# Changing an antibody Fv against a winged helix-turn-helix regulator

The target was a winged helix-turn-helix transcriptional regulator from Haloarculaceae, possibly a single domain of it.

Target sequence: MSVKQSSISSEWSYENIISLFRKSDEPVLTAPEVADVFGVSTQAANYRLKNLIDRGELKRKQVGGAAVVYWIPRT

Starting Fv, numbered sequentially along each chain: VH: EVQLQQSGVELVRAGSSVKMSCKASGYTFTDSTMNWVKQRPGQGLEWIGYNNIDQGDIAYNEKFKGKTTLTVDKSSSTAYMQLRSLTSEDSAVYFCARTDFDEDNFGMDYWGQGTTLTVSS VL: DIQMTQIPSSLSASLGDRVSISCRASQDIKGLLNWYQQKPDGTIKLLIYFADKLYSGVPSRFSGSGSGTDYSLTISNLEQEDIATYFCQQSKSNLYTFGGGTKLEIK

Co-folded model of the target and the binder:
């Protein structure tokens, strides 16, 4: 999976996570892909992605057993 | 109030299997991850794995992949850990510990009381 | 694998003392470090998450600090109830690892 490879990993923040989604060439991202960009565990990514879902800033869809994709909602 | 109630003391023979439980209450079970941690007498804590109940994602410490199976029953808010092919090295206290997605912390913030497993030859 | 080295392994101090426990990671863990307290009866509680954030209900005499590879837990004004073993734990990698623990006794 190719997402932005230029790491901004020293700034593990909600703002930078949303920026990743806006700047990504991919229409959706997974928690492992977010984790790889920021150099954190998948569980750390899952936490903030779930909080962004709860805030209405992202949506998600389960597309397999444990496979979940996230994206910014359409206006 | 959040509670994790673990199953009782297990005394089992080497070579057998055991399945221990962790019943959760006081929070939304499916918005959480359940971790399992081993503590042998006189030793520190060793992470076994987790079940991310929100997504059904299960991860294991490589040391425990042939030894353990983690499952959940969402309808009873209960997490399970099965240990197989028991040896004396498996004698320990085993903890379940949650990580809650509704809080922006990455710690195991509530722990069960532990299940003591004794494996006899 | 990220090894967590915790120093000292045991510690004896007096009521009212200030003590610090060191936790060093074998690589940068980006502040993804937690501190736990295990009481003598075996119960375990979260004290500090994200290196320096105090978990709800934990007394303010507990504090965490550090970054990169070097972290510490400080306990000010030691009380009898602080008799416990303290563990650090990193959640930066997908394989969580704990420090070896620090057993605190009060003389």
């Amino acid at each position: 999976m190719s997402v932005k490879q230029s790491s901004i990993s020293s700034e593990w923040s909600y703002e930078n996570i949303i920026s990743l989604f806006r700047k990504s060439d991919e229409p959706v991202l997974t928690a492992p892909e977010v984790a790889d960009v920021f150099g954190v565990s998948t569980q750390a990514a899952n936490y903030r992605l779930k909080n962004l879902i709860d805030r209405g800033e992202l949506k998600r869809k389960q597309v397999g057993g444990a496979a979940v994709v996230y994206w910014i909602p359409r206006t | 109030e959040v509670q994790l109630q673990q199953s009782g003391v297990e005394l089992v023979r080497a070579g057998s299997s055991v399945k221990m439980s962790c019943k959760a209450s006081g929070y939304t079970f499916t918005d959480s991850t359940m971790n399992w941690v081993k503590q042998r007498p006189g030793q520190g804590l060793e992470w076994i794995g987790y079940n991310n109940i929100d997504q059904g994602d299960i991860a294991y410490n490589e040391k425990f992949k042939g030894k353990t199976t983690l499952t959940v029953d969402k309808s009873s808010s209960t997490a399970y850990m099965q240990l197989r092919s028991l040896t004396s090295e498996d004698s320990a206290v085993y903890f379940c510990a949650r990580t809650d997605f509704d809080e922006d912390n990455f710690g195991m913030d509530y722990w069960g009381q532990g299940t003591t497993l004794t494996v006899s030859s | 694998d990220i090894q967590m080295t915790q120093i000292p392994s045991s510690l004896s101090a007096s009521l009212g003392d200030r003590v610090s426990i060191s936790c060093r990671a074998s690589q940068d863990i980006k502040g993804l470090l937690n501190w736990y307290q295990q009481k003598p009866d075996g119960t375990i509680k979260l004290l500090i998450y994200f290196a320096d954030k105090l978990y709800s209900g934990v007394p303010s005499r507990f504090s965490g600090s550090g970054s990169g590879t070097d972290y510490s837990l400080t306990i000010s004004n030691l009380e009898q109830e602080d008799i416990a073993t303290y563990f650090c734990q990193q959640s930066k990698s997908n394989l969580y690892t704990f420090g070896g623990g620090t057993k605190l006794e009060i003389k």

All structures and binding outcomes described here were computed, and none was measured.

## The third loops of VH and VL

Step 1 made VH E103G in CDR-H3, and predicted affinity was about the same. VH Glu103 had only grazed target Tyr47, and glycine lay just within reach of target Tyr47 and Asn51. The acidic side chain apparently contributed little, and the starting design remained the baseline.

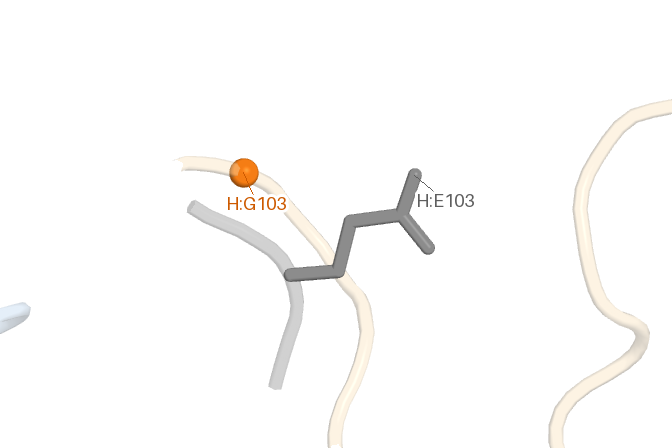
VH E103G, with no target residue near enough to draw; close-ups show the old side chain in gray, the new one in orange and target residues in blue. In every panel, a dashed line is a polar contact in that particular model; a bond that most other predictions lack is treated as absent in the text.

Step 2 made VL K92V in CDR-L3, and the modelled interface improved. Valine kept the hydrogen bond between its own backbone and that of target Ser41, and added packing against target Val40. A short, branched, nonpolar side chain probably suited this hydrophobic spot on a target loop better than a flexible, charged one. This variant became the baseline.

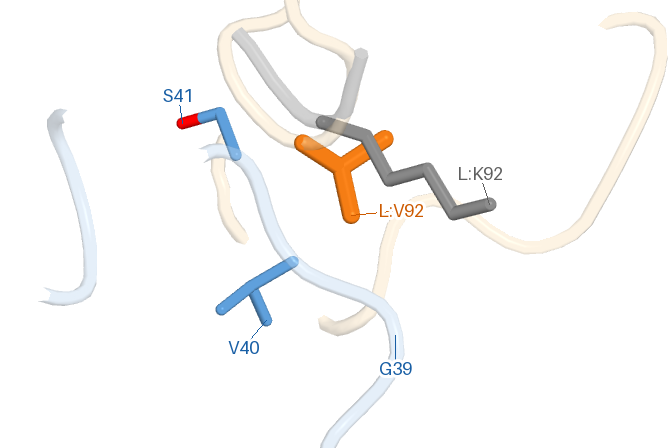
VL K92V beside target Gly39, Val40 and Ser41.

Step 3 combined VL V92K with VL N94D, and predicted binding was much weaker. In the baseline, VL Val92 had rested against target Val40, while VL Asn94 lay against target Ser41 and hydrogen-bonded to the backbone of target Thr42. The variant could not be placed reliably on the target. Aspartate lacks asparagine's side-chain hydrogen-bond donor, which may have compounded the loss of valine, but N94D was never tried alone. Neither change was kept.

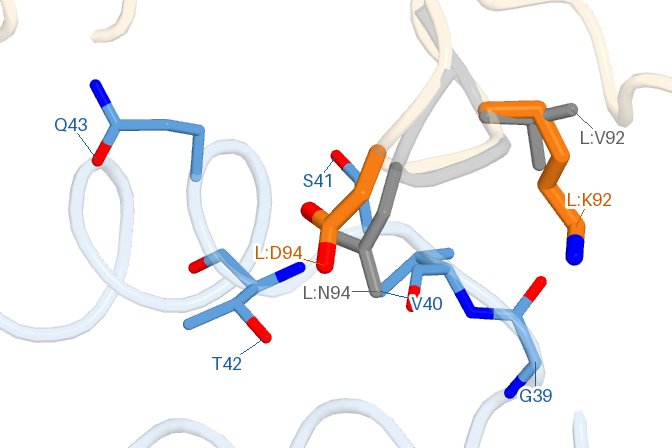
VL V92K and N94D, overlaid on the baseline pose, with target Gly39 through Gln43.

Step 4 introduced VH F101L in CDR-H3, leaving predicted affinity essentially level. Leucine sat against target Tyr47 and Lys50, as phenylalanine had, and added a backbone hydrogen bond with target Asn51. Nearby, VH Asp102 gained a salt bridge to target Lys50, and VH Glu103 and Asp104 gained backbone hydrogen bonds with target Tyr47. However, VH Thr99 lost its hold on that tyrosine, and VH Asp104 lost its salt bridge to target Arg48. Gains and losses may have cancelled, and the baseline kept phenylalanine.

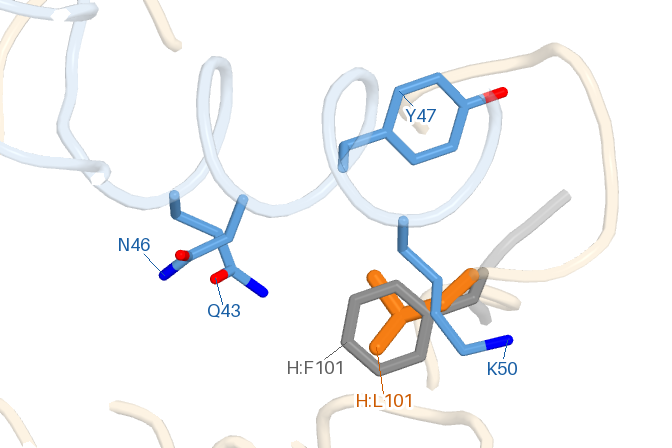
VH F101L with target Gln43, Asn46, Tyr47 and Lys50.

The change in step 5, VH N105I in the same loop, was expected to enhance affinity. Both asparagine and isoleucine made only glancing contact with target Tyr47, so the contacts did not explain the gain. A branched side chain might have restricted the loop to a useful shape, though that was conjecture. VH Ile105 joined VL Val92 in the baseline.

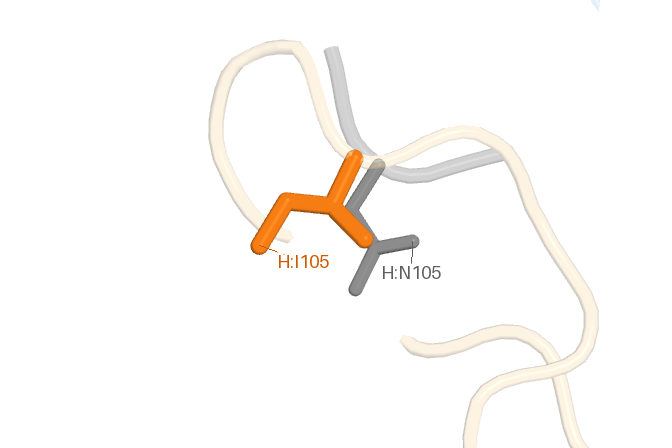
VH N105I, with no target residue close enough to appear.

## Around target Val40 and Ser41, and across to CDR-H2

With VL L32M in CDR-L1, step 6 left the modelled interaction about as strong as before. Leucine and methionine both leaned on target Val40. Being nonpolar and similar in volume, they plausibly filled the same space. Leucine stayed in the baseline.

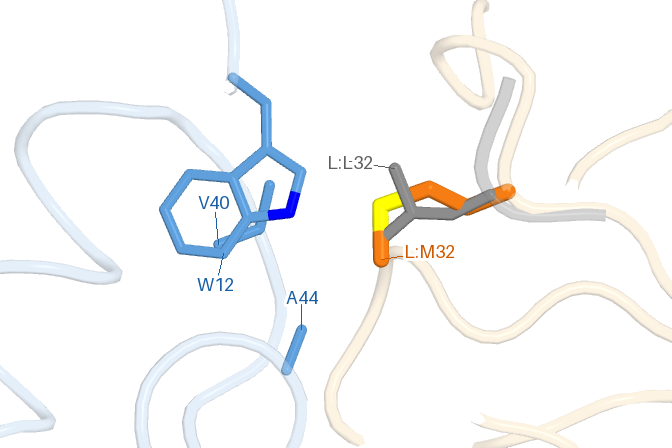
VL L32M near target Trp12, Val40 and Ala44.

Step 7 paired VH Q55D in CDR-H2 with VL S91R in CDR-L3, and the modelled interface deteriorated sharply. VH Gln55 had reached the target's strands, contacting Val68 and hydrogen-bonding to Tyr70, while VL Ser91 had made a backbone hydrogen bond with target Ser41. The variant adopted a different pose, with VH Asp55 against target Met1 and VL Arg91 lacking any consistent partner. Either a charge beside target Val68 or a bulky arginine in place of serine could have disrupted the original arrangement. Both changes were dropped.

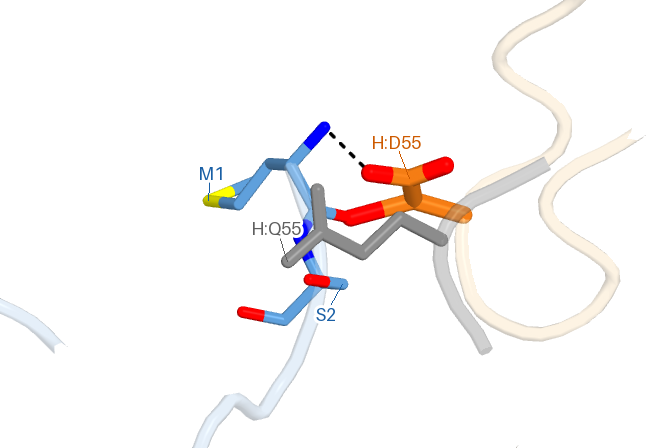
VH Q55D with target Met1 and Ser2, the baseline binder overlaid on the variant's pose.

In step 8, VL L32V gave much lower predicted affinity. Leucine had contacted target Val40, whereas the valine variant yielded no dependable binding arrangement. Since methionine had been tolerated, hydrophobicity alone seemed insufficient here. Valine is shorter and branches close to the backbone, so it may have lacked the necessary reach or shape. The baseline was unchanged.

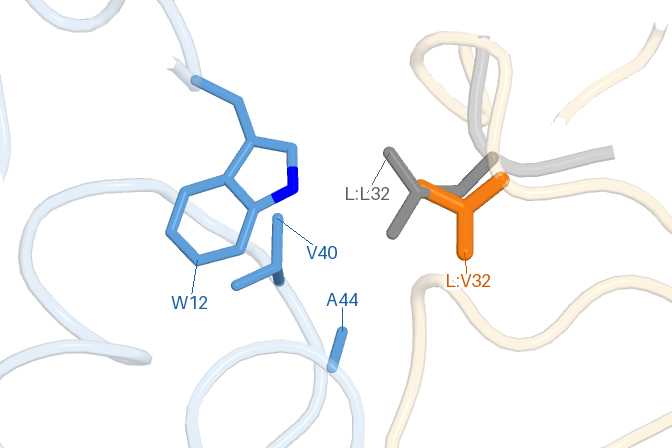
VL L32V with target Trp12, Val40 and Ala44.

Step 9 made VH D100E in CDR-H3 together with VL V92K, and the modelled interaction got weaker. VH Asp100 had formed a backbone hydrogen bond with target Tyr47, which glutamate merely brushed. VL Lys92 kept the backbone bond to target Ser41 and added a hydrogen bond to the backbone of target Gly39, but gave up the packing on target Val40. Elsewhere, VL Leu32 gained contact with target Trp12, and VL Tyr96 replaced VH Thr33 as a hydrogen-bond partner of target Gln43. The result agreed with the earlier preference for valine, although the share owed to each change was unresolved. Neither was carried forward.

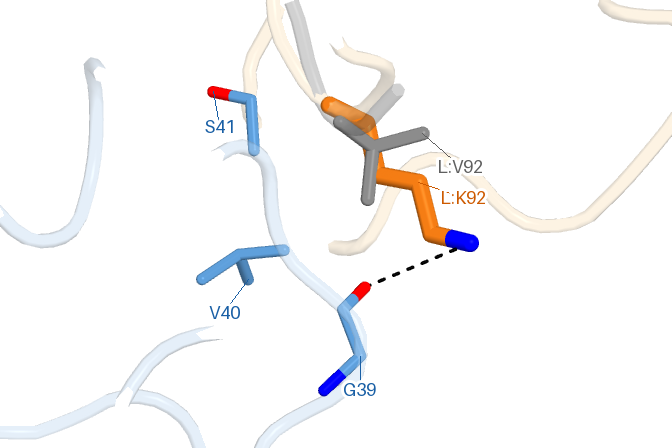
VL V92K beside target Gly39, Val40 and Ser41.

## CDR-H2, between the target's strands and helix

Step 10 combined VH Q55T and VH D57E, and predicted binding was stronger. Threonine stayed against target Val68, lost glutamine's hydrogen bond to target Tyr70 and made a backbone hydrogen bond with target Gln62. VH Asp57 had scarcely reached target Asn46 and Ala66, whereas glutamate, longer by a methylene group, hydrogen-bonded to that asparagine. VL Tyr96 also gained a hydrogen bond to target Gln43. The extra reach was a plausible contributor, but neither change was tested alone. Both entered the baseline.

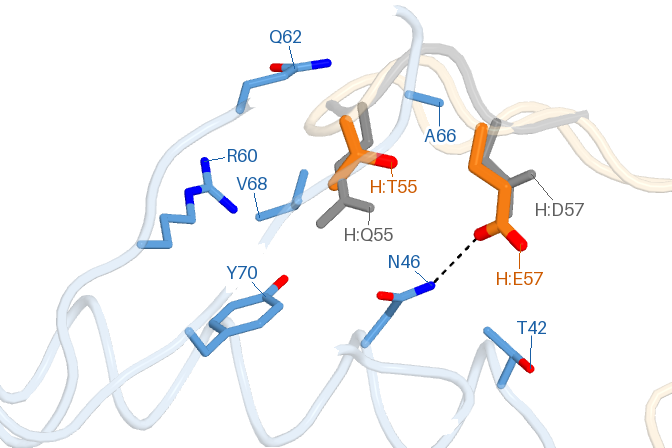
VH Q55T and D57E with target residues including Asn46, Gln62, Ala66, Val68 and Tyr70.

## Along the target helix from Gln43 to Asn51

The pair in step 11, VH F106L in CDR-H3 and VL S91L, was expected to reduce affinity greatly. VH Phe106 had covered target Gln43, Ala44 and Tyr47, and leucine no longer reached the glutamine. VL Leu91 retained the backbone hydrogen bond with target Ser41, while VH Asp102 lost its backbone bond with target Tyr47. These modest differences did not fully explain so large a decline, and the baseline stood.

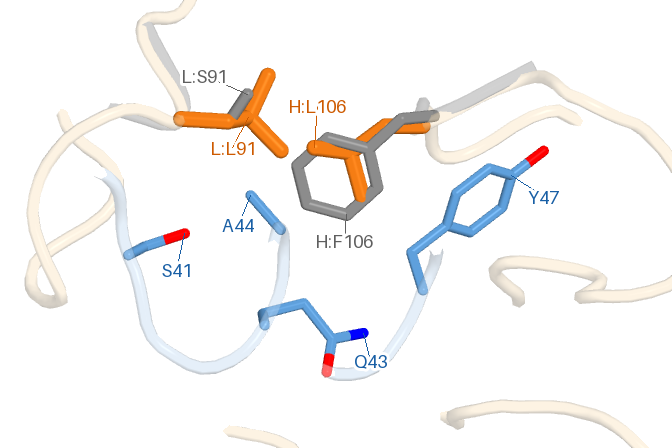
VH F106L and VL S91L with target Ser41, Gln43, Ala44 and Tyr47.

Step 12 repeated VH E103G on the current baseline, and predicted binding again hardly moved. Glutamate had been at the margin of target Tyr47 and Asn51, while glycine formed backbone hydrogen bonds with both. The cost of ordering a more flexible loop may have offset those bonds. Glutamate was retained.

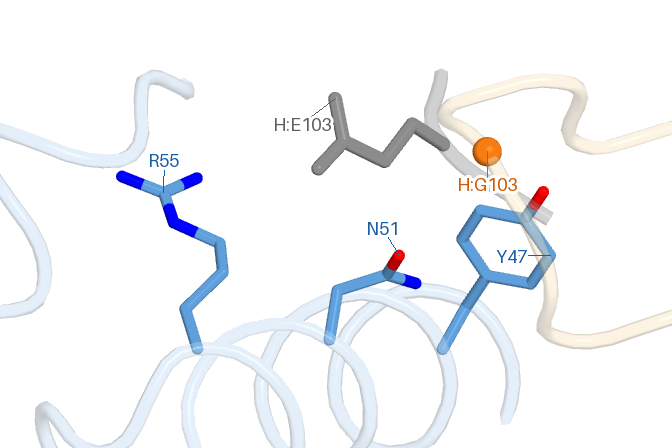
VH E103G near target Tyr47, Asn51 and Arg55.

Step 13 placed VH N52D in CDR-H2, with no appreciable shift in predicted affinity. Asparagine had only skimmed target Asn46. Aspartate hydrogen-bonded to target Gln43 and formed a salt bridge with target Lys50, which also gained VH Asp54 as a partner. In exchange, VH Asp31 lost its bridge to that lysine, VL Tyr96 lost its bond to target Gln43, and VH Thr99 no longer rested on target Tyr47. The new charge seemed mostly to redistribute existing interactions, and it was not kept.

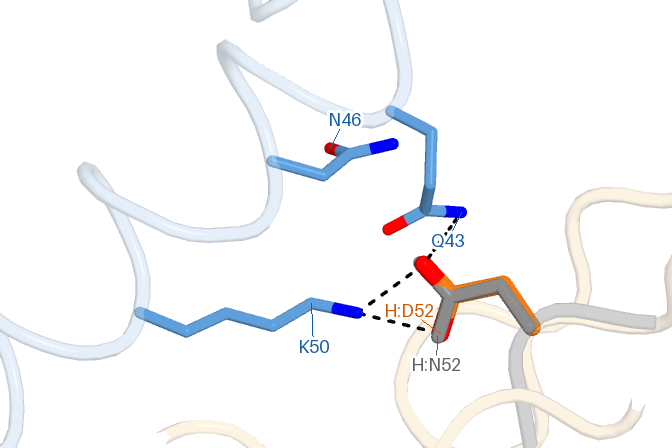
VH N52D with target Gln43, Asn46 and Lys50.

Step 14 made VH F106L alone, and predicted affinity was lower. Leucine again contacted target Ala44 and Tyr47 but not Gln43, suggesting that the broad ring covered this helix face better. The decline was smaller than in step 11, which implied that VL S91L had added a cost there, perhaps through crowding. Phenylalanine stayed.

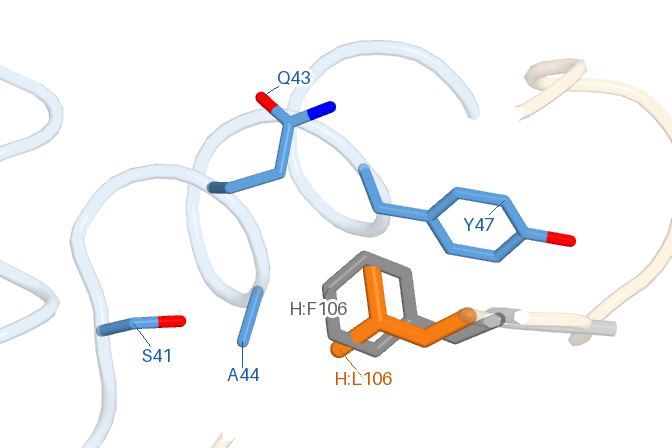
VH F106L beside target Ser41, Gln43, Ala44 and Tyr47.

With VH F106Y in step 15, the modelled interface deteriorated. Tyrosine kept contact with target Tyr47 and both packed against and hydrogen-bonded to target Trp12 and Arg48. However, it gave up phenylalanine's contacts with target Gln43 and Ala44, and VL Tyr96 lost its hydrogen bond to that glutamine. The hydroxyl may have drawn the ring away from a better seat. The change was discarded.

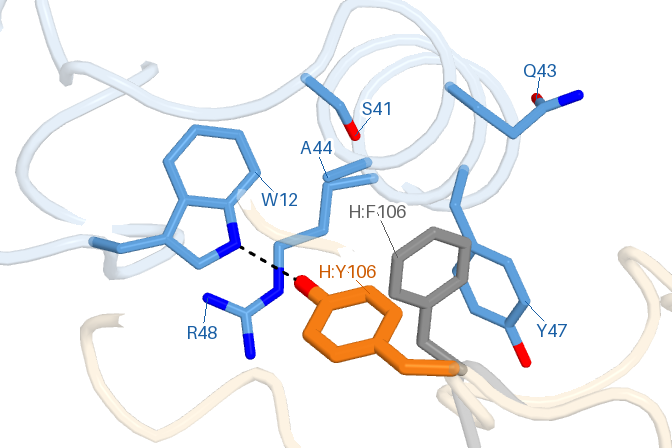
VH F106Y with target Trp12, Ser41, Gln43, Ala44, Tyr47 and Arg48.

## The whole interface

The best design was the baseline set in step 10, carrying VH Q55T, D57E and N105I with VL K92V. Its predicted binding was much stronger than that of the starting Fv, and its interface was modelled with confidence.

Final Fv: VH: EVQLQQSGVELVRAGSSVKMSCKASGYTFTDSTMNWVKQRPGQGLEWIGYNNIDTGEIAYNEKFKGKTTLTVDKSSSTAYMQLRSLTSEDSAVYFCARTDFDEDIFGMDYWGQGTTLTVSS VL: DIQMTQIPSSLSASLGDRVSISCRASQDIKGLLNWYQQKPDGTIKLLIYFADKLYSGVPSRFSGSGSGTDYSLTISNLEQEDIATYFCQQSVSNLYTFGGGTKLEIK

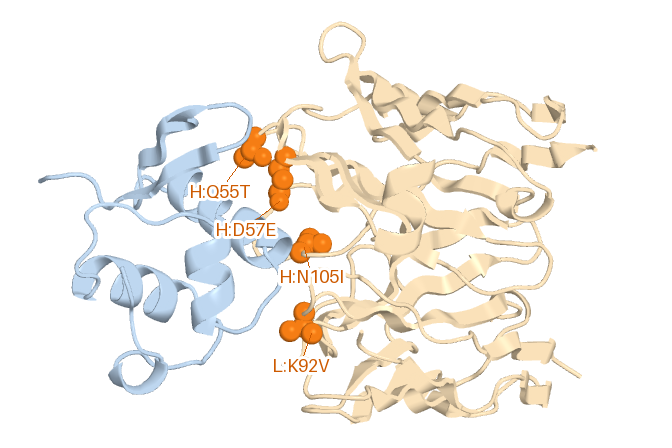
The final complex, with the target in pale blue, the binder in pale orange and side chains that differ from the start as orange spheres.

On the target helix, the predictions favored phenylalanine at VH 106, spanning target Gln43, Ala44 and Tyr47, over either leucine or tyrosine. VH Thr33, VH Tyr50 and VL Tyr96 also surrounded target Gln43, and either phenylalanine or leucine served at VH 101 against target Tyr47 and Lys50. Isoleucine was preferred to asparagine at VH 105, for unclear reasons. In CDR-H2, Thr55 and Glu57 were favored as a pair. VH Asp31, Asp54 and Asp104 formed modelled salt bridges with target Lys50, Arg60 and Arg48, respectively, although those positions were never varied.

At target Val40, the predictions favored nonpolar side chains of suitable reach: valine rather than lysine at VL 92, and leucine or methionine rather than valine at VL 32. Bulky residues at VL 91 and aspartate at VL 94 or VH 55 looked best avoided, though each appeared only in paired changes. Added hydrogen bonds and salt bridges did not reliably raise predicted affinity, particularly when they displaced contacts already in place.